Reading substitutions in a minibinder against nucleoside 2-deoxyribosyltransferase

The target is nucleoside 2-deoxyribosyltransferase from Chloroflexota, possibly one domain of it: MKVFIGGIMQGQRQDNQIDSQSYRTQITEAFQKYAPEIGIIDPWALNPNSVNYDAERARHTFHTMIRKVQEADLMIAYLPAMSMGTAMEMWEAYNAGVYIVAVSPFIHHWAIKFTANEIVSDLETLLADIENGRLPQLVRQQSLVDQPAQAD

The starting binder has 92 residues: HSEEHKAAFQSITDFVNKHIDEYDPKAKEFFEFVLSFLAEAPSFKELSKSENEAVYDVFGNKVTVKVDGDKISFIYESADGMELFELTFNKK

Structure prediction before any mutation:
């Protein structure tokens, strides 16, 4: 059972605000506390040095990270603002049949509604859903679904 | 949005619509999805357009739609160089 955490703040914000990255830690710690059997796939933790890659190496690393979303039973897509990097991750999850929970104030945005299976308005609500067992149970239900389509 | 933004968004939309029906139906779904994200950008400018390639500046990021007969591609390069995405769809 695995959950993919999507959201790329630096490319979307053009700044280095640490608070935007702290949501990954909060989600991870909530799962570790309330559902430790669920593995977390965090692409930021996997490739902290990707900013130093040349274009070909960066493209290869990105495709490897996108393939990791296809291994998840559920994706959490954190969209406090619109982000092309997160949009690409959502597109790959959608095509792989991975259940998508979007965390966004844009609850009426049609593209989010097209691809996300559900929308949660903010991080506080999402964290509460991990604590009360709703999200962990949803992940377990998705893990019983047949294998997703092959990416390669 | 500015007159330039509206014209450039129409330009990418027209380029995609001109070619998209020859390619995998998933390409049409993808371009509808991705254009909805690009439409929200604070600025949108056409940089170049030819029969087989259209290039745009979208809030400092470079967006390219490219056709080569067998494939249609979406290429996104972020202004800071940290994100480089390329998705390609085959002809029907």
């Amino acid at each position: 059972m695995k959950v993919f955490i999507g959201g790329i703040m630096q490319g979307q914000r053009q700044d280095n605000q640490i608070d935007s990255q702290s949501y990954r830690t909060q989600i991870t710690e909530a799962f570790q506390k309330y559902a430790p059997e669920i593995g977390i796939i965090d692409p930021w933790a996997l490739n902290p040095n990707s900013v130093n890659y040349d274009a070909e190496r960066a493209r290869h690393t990105f495709h490897t990270m996108i393939r990791k979303v296809q291994e998840a039973d559920l994706m959490i897509a954190y969209l406090p603002a619109m982000s092309m990097g997160t949009a690409m991750e959502m597109w790959e999850a959608y095509n792989a049949g991975v259940y998508i929970v979007a965390v966004s104030p844009f609850i009426h945005h049609w593209a989010i509604k097209f691809t996300a299976n559900e929308i949660v308005s903010d991080l506080e609500t999402l964290l509460a859903d991990i604590e009360n067992g709703r999200l962990p149970q949803l992940v377990r239900q998705q893990s019983l679904v047949d294998q997703p389509a092959q990416a390669d | 949005h500015s007159e330039e933004h509206k014209a450039a968004f129409q330009s990418i939309t027209d380029f995609v619509n001109k070619h998209i029906d020859e390619y995998d139906p998933k390409a049409k779904e993808f371009f509808e999805f991705v254009l909805s994200f690009l439409a929200e950008a604070p600025s949108f400018k056409e940089l170049s357009k030819s029969e087989n390639e259209a290039v745009y500046d979208v809030f400092g990021n470079k967006v390219t739609v490219k056709v080569d007969g067998d494939k249609i591609s979406f290429i996104y390069e972020s202004a800071d160089g940290m994100e480089l995405f390329e998705l390609t769809f085959n002809k029907k």

The site is mostly helical. It offers nonpolar target residues such as Phe62, Met84, Met88, Trp91 and Trp110, along with the charged Arg59 and Glu92. The binder meets it with helix 2, strands 4 and 5, and a loop. All structures and binding effects here come from computation, not experiment. Each mutant is built on and compared with the reference, the best design so far.

1. Problem: Does Phe85→Met compromise binding relative to the starting design? Solution: Yes, predicted binding weakens. On binder strand 5, Phe85 lies against target Phe62, Met84 and Met88. Methionine keeps Phe62 and Met88 but loses Met84, suggesting that a broad ring spans this patch better than a flexible chain. Phe85 stays.

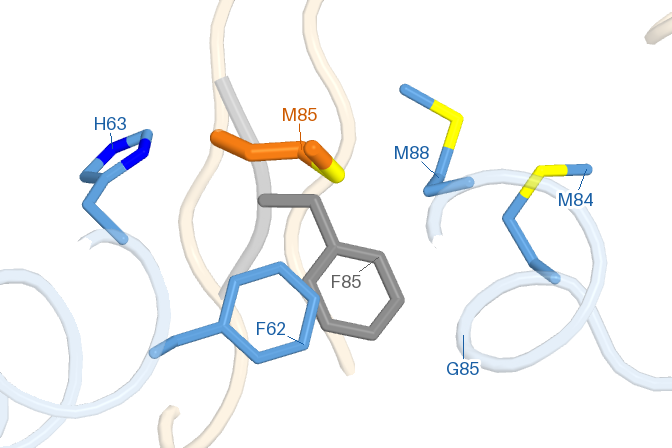
Phe85→Met, with the old side chain gray, the new one orange, and target Phe62, His63, Met84, Gly85 and Met88 blue. Each close-up shows one of several predicted models, with close polar atoms joined by dashes; the text goes by what most predictions agree on, which may be fewer bonds.

2. Problem: Does Glu32→Leu make the binder bind better? Solution: No, it is predicted to bind worse. Either side chain at this helix 2 position only grazes target Trp110. Elsewhere, binder Leu38 and Phe85 lose contact with target Met84, so the cost may be indirect. The reference is unchanged.

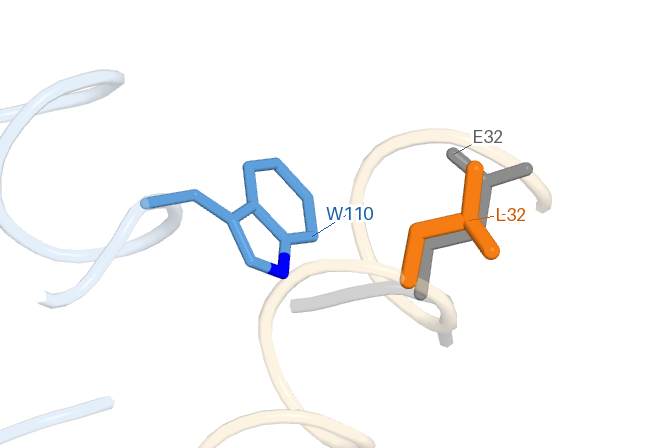
Glu32→Leu beside target Trp110.

3. Problem: Would the Tyr76→Val mutant bind better or worse than the reference? Solution: Far worse, by prediction. Tyr76, on binder strand 4, rests against target Met84. With valine, the binder cannot be placed reliably on the target, leaving no new contacts to compare. The large ring may support the interface, the binder's fold, or both, and it is retained.

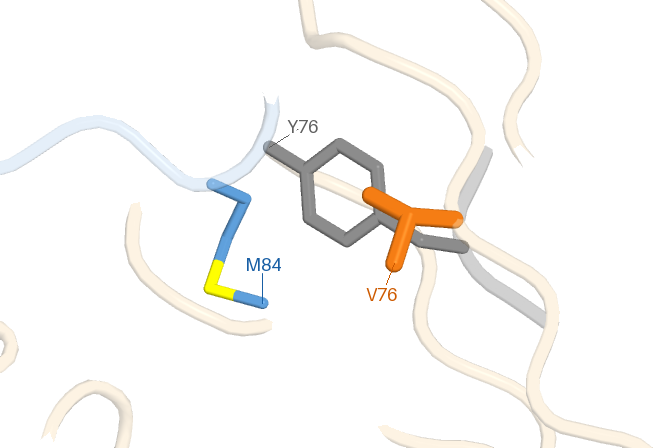
Tyr76→Val with target Met84.

4. Problem: Should the Leu87→Val mutant bind worse than the reference? Solution: No, it is expected to bind better. Leucine on binder strand 5 only brushes target Met88 and Trp91, and valine brushes Met88 alone, which hardly explains a gain. Binder Phe85 does pick up target His63, so the strand may settle more favorably. This mutant becomes the reference.

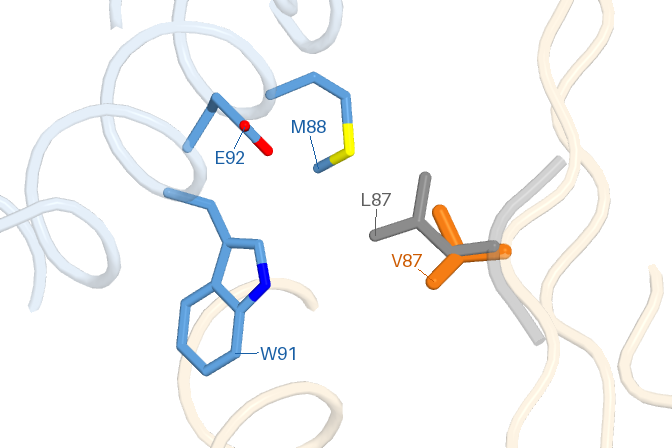
Leu87→Val with target Met88, Trp91 and Glu92.

5. Problem: What is the expected affinity change for Val87→Tyr? Solution: An increase. Where valine scarcely reaches the target, tyrosine packs against its Met88, Trp91 and Glu92 and forms a hydrogen bond to Glu92. The ring plausibly covers nonpolar surface while the hydroxyl pairs with the neighboring carboxylate. Tyr87 is carried forward.

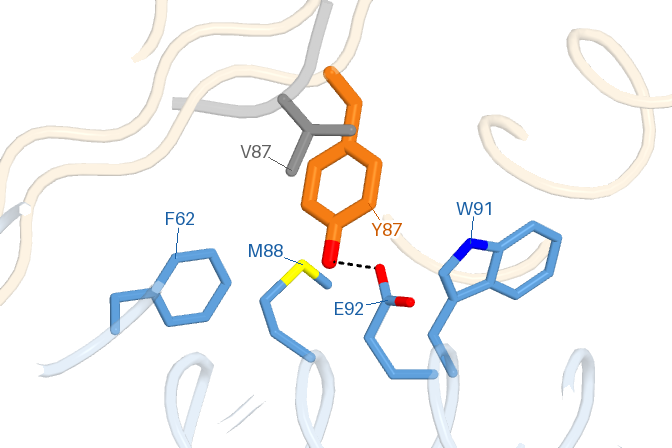
Val87→Tyr with target Phe62, Met88, Trp91 and Glu92.

6. Problem: What is the net effect of Glu29→Leu + Glu32→Leu? Solution: A net gain in predicted binding. On binder helix 2, position 29 keeps target Trp91 and adds Phe114, while position 32 lies against target Trp110 before and after. Binder Phe85 gains target Gly85, though hydrogen bonds from binder Lys26 to target Asn95 and from binder Glu83 to the Gly85 backbone disappear. Leucine may suit the aromatic neighbors of position 29, but this mutant cannot separate the two substitutions. Both are kept.

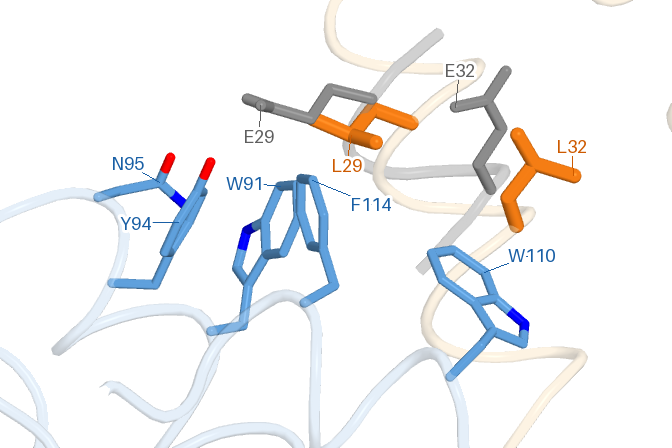
Glu29→Leu + Glu32→Leu with target Trp91, Trp110 and Phe114.

7. Problem: Does Glu77→Asp + Leu84→Asn compromise binding? Solution: No, it is a predicted improvement. On binder strand 4, Glu77 has no lasting partner, whereas Asp77 forms a salt bridge with target Arg59. On strand 5, Asn84 keeps leucine's contact with Arg59 and trades target Ala55 for Ala58. Binder Glu83 gains target Phe62 and recovers its hydrogen bond to Gly85; binder Phe85 exchanges target Gly85 for His63, and binder Tyr87 loses Phe62. Polar groups probably suit the arginine's surroundings, though neither substitution is tested alone. Both enter the reference.

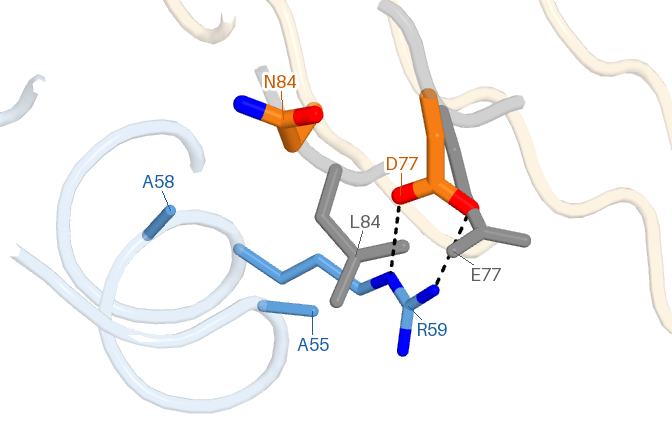
Glu77→Asp + Leu84→Asn with target Ala55, Ala58 and Arg59.

8. Problem: Does Phe74→His improve binding? Solution: No, computed binding stays about the same. Phe74, on binder strand 4, touches target Met84, while the more polar histidine makes no persistent contact. That particular contact appears dispensable, but with nothing gained, Phe74 stays.

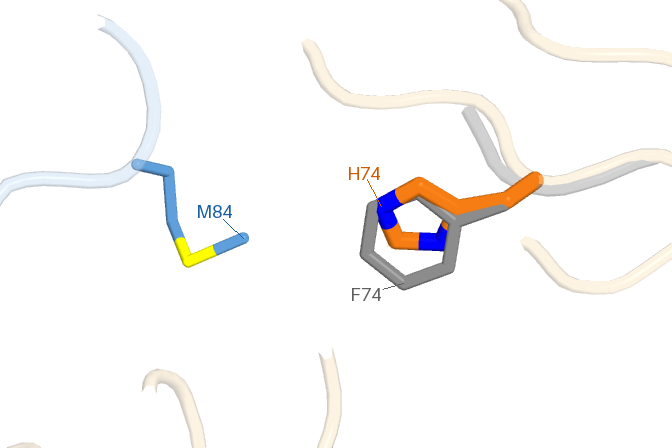
Phe74→His with target Met84.

9. Problem: Would the Phe33→Ser mutant bind better or worse? Solution: It is predicted to bind far worse. From binder helix 2, Phe33 nestles among target Ala87, Met88, Trp91, Ala111 and Thr115. Serine just grazes Ala111, probably leaving this largely nonpolar hollow unfilled. Binder Phe37 also loses target His109 and Ile112, and binder Met82 loses target Val51. A new hydrogen bond from binder Glu40 to His109 does not compensate, and Phe33 stays.

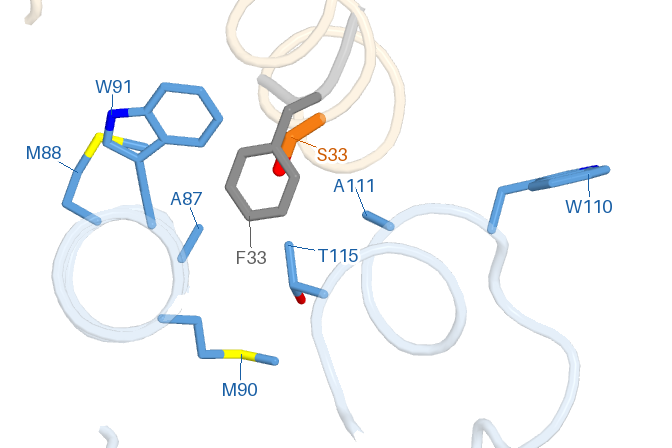
Phe33→Ser with target Ala87, Met88, Trp91, Ala111 and Thr115.

10. Problem: Should Phe33→Leu + Tyr87→Arg bind worse than the reference? Solution: Yes, modelled binding is far worse. Of the phenylalanine's target partners, Leu33 keeps only Trp91 and Thr115. Arg87 forms a salt bridge with target Glu92 but gives up tyrosine's packing, including His63, Met88 and Trp91. Other contacts shift both ways: binder Leu29 gains target Tyr94, for example, while binder Val34 loses target Met88. Reduced aromatic coverage is a likely cause, with each substitution's share unknown. Neither is kept.

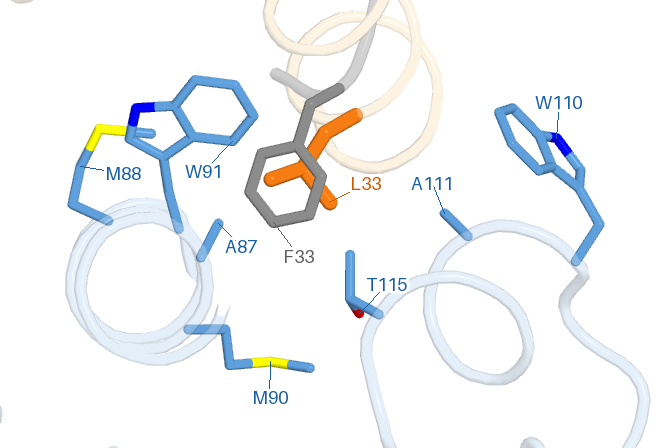
Phe33→Leu with target Ala87, Met88, Trp91, Ala111 and Thr115.

11. Problem: What affinity change is expected for Tyr87→Ser? Solution: A decrease. Serine makes only glancing contact with target Met88, losing tyrosine's packing and its hydrogen bond to Glu92. Binder Phe33 and Val34 also lose Met88, and binder Lys26 loses target Trp91. A hydroxyl seems of little use here without the ring's reach. Tyr87 stays.

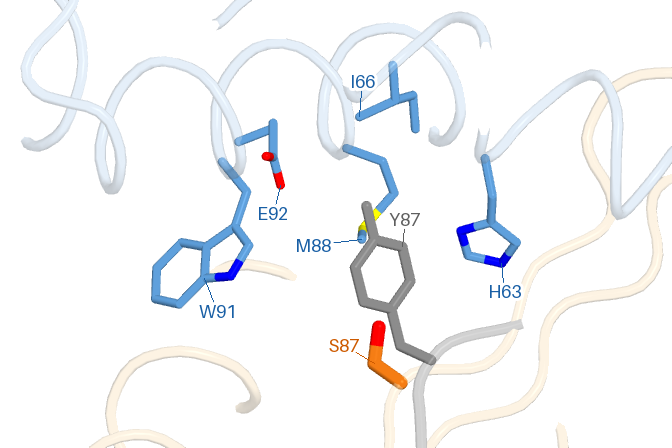
Tyr87→Ser with target His63, Met88, Trp91 and Glu92.

12. Problem: What is the net effect of Glu40→Val? Solution: Essentially none is predicted. On binder helix 2, glutamate touches target Met82 and His109, and valine keeps only Met82. Neither the charge nor this contact with His109 appears to matter much. The reference keeps Glu40.

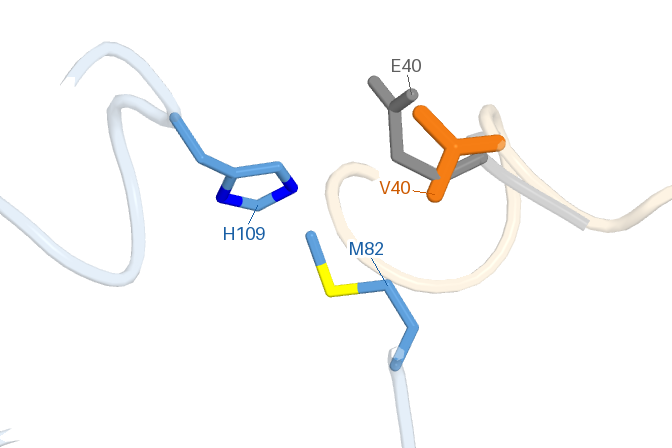
Glu40→Val with target Met82 and His109.

13. Problem: Does Lys26→Tyr + Phe33→Met compromise binding? Solution: Yes, computed binding falls. On binder helix 2, Tyr26 keeps lysine's contact with target Trp91 and adds packing and a hydrogen bond with Asn95. Met33, however, retains only Trp91 from the hollow that phenylalanine fills. That loss may outweigh the added contacts, although neither substitution is isolated. Both are set aside.

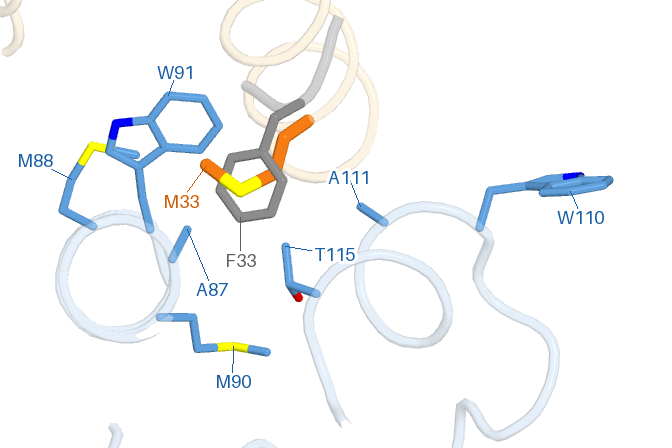
Phe33→Met with target Ala87, Met88, Trp91, Ala111 and Thr115.

14. Problem: Does Tyr87→Lys make the binder bind better? Solution: No, it is predicted to bind worse. Lysine replaces tyrosine's packing and hydrogen bond with a salt bridge to target Glu92. Binder Phe33 and Val34 lose target Met88, and binder Phe37 loses target Ile112. Pairing charges apparently cannot replace the surface the ring covers. Tyr87 stays.

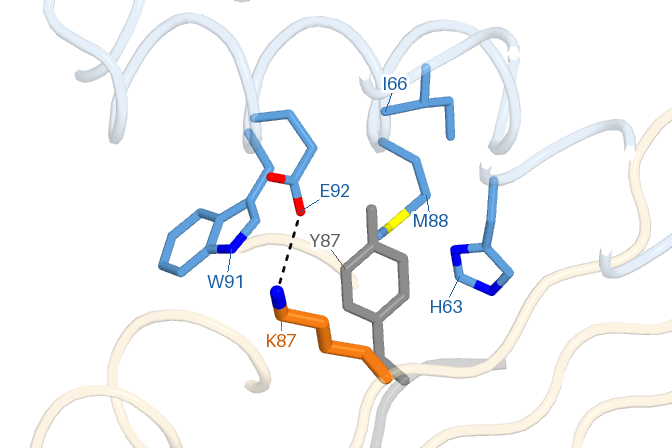
Tyr87→Lys with target His63, Met88, Trp91 and Glu92.

15. Problem: Would the Leu32→Glu mutant bind better or worse? Solution: Neither; predicted binding is about the same. Both side chains lie against target Trp110. This reversal suggests that binder Leu29 supplies most of the gain in mutant 6, though the surrounding sequence now differs. Leu32 remains.

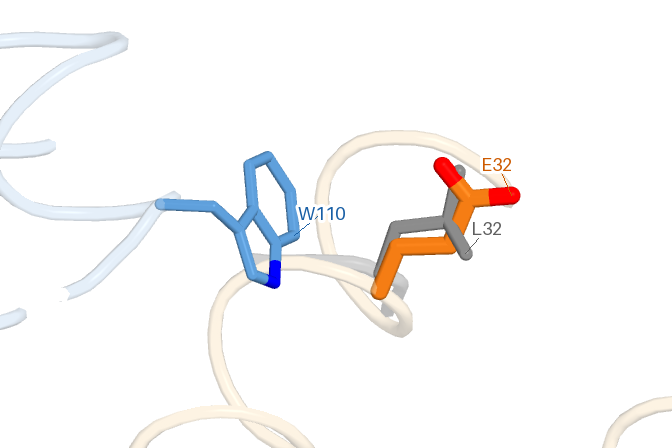
Leu32→Glu beside target Trp110.

The best design overall is mutant 7, which is predicted to bind far better than the start and has a confidently modelled interface. It carries Glu29→Leu + Glu32→Leu + Glu77→Asp + Leu84→Asn + Leu87→Tyr.

Its sequence is: HSEEHKAAFQSITDFVNKHIDEYDPKAKLFFLFVLSFLAEAPSFKELSKSENEAVYDVFGNKVTVKVDGDKISFIYDSADGMENFEYTFNKK

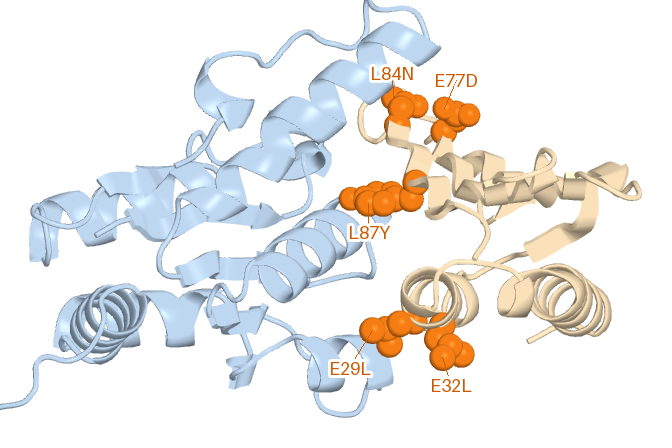
The whole final complex, with the target pale blue, the binder pale orange, and side chains that differ from the start as orange spheres.

For this target, the predictions favor aromatic side chains over the surface around its Met84, Met88 and Trp91. On the binder, that means phenylalanine at 33 and 85, tyrosine at 76, and tyrosine at 87, where it both packs and hydrogen-bonds to target Glu92. On evidence from paired substitutions, they also favor binder Leu29 beside target Trp91 and Phe114, and binder Asp77 with Asn84 beside target Arg59.

Binder positions 40 and 74 tolerate the alternatives tried, while the effect at 32 depends on the rest of the design. The predictions argue against replacing the rings at 33, 76, 85 and 87 with small or flexible side chains, even when the exchange brings a salt bridge.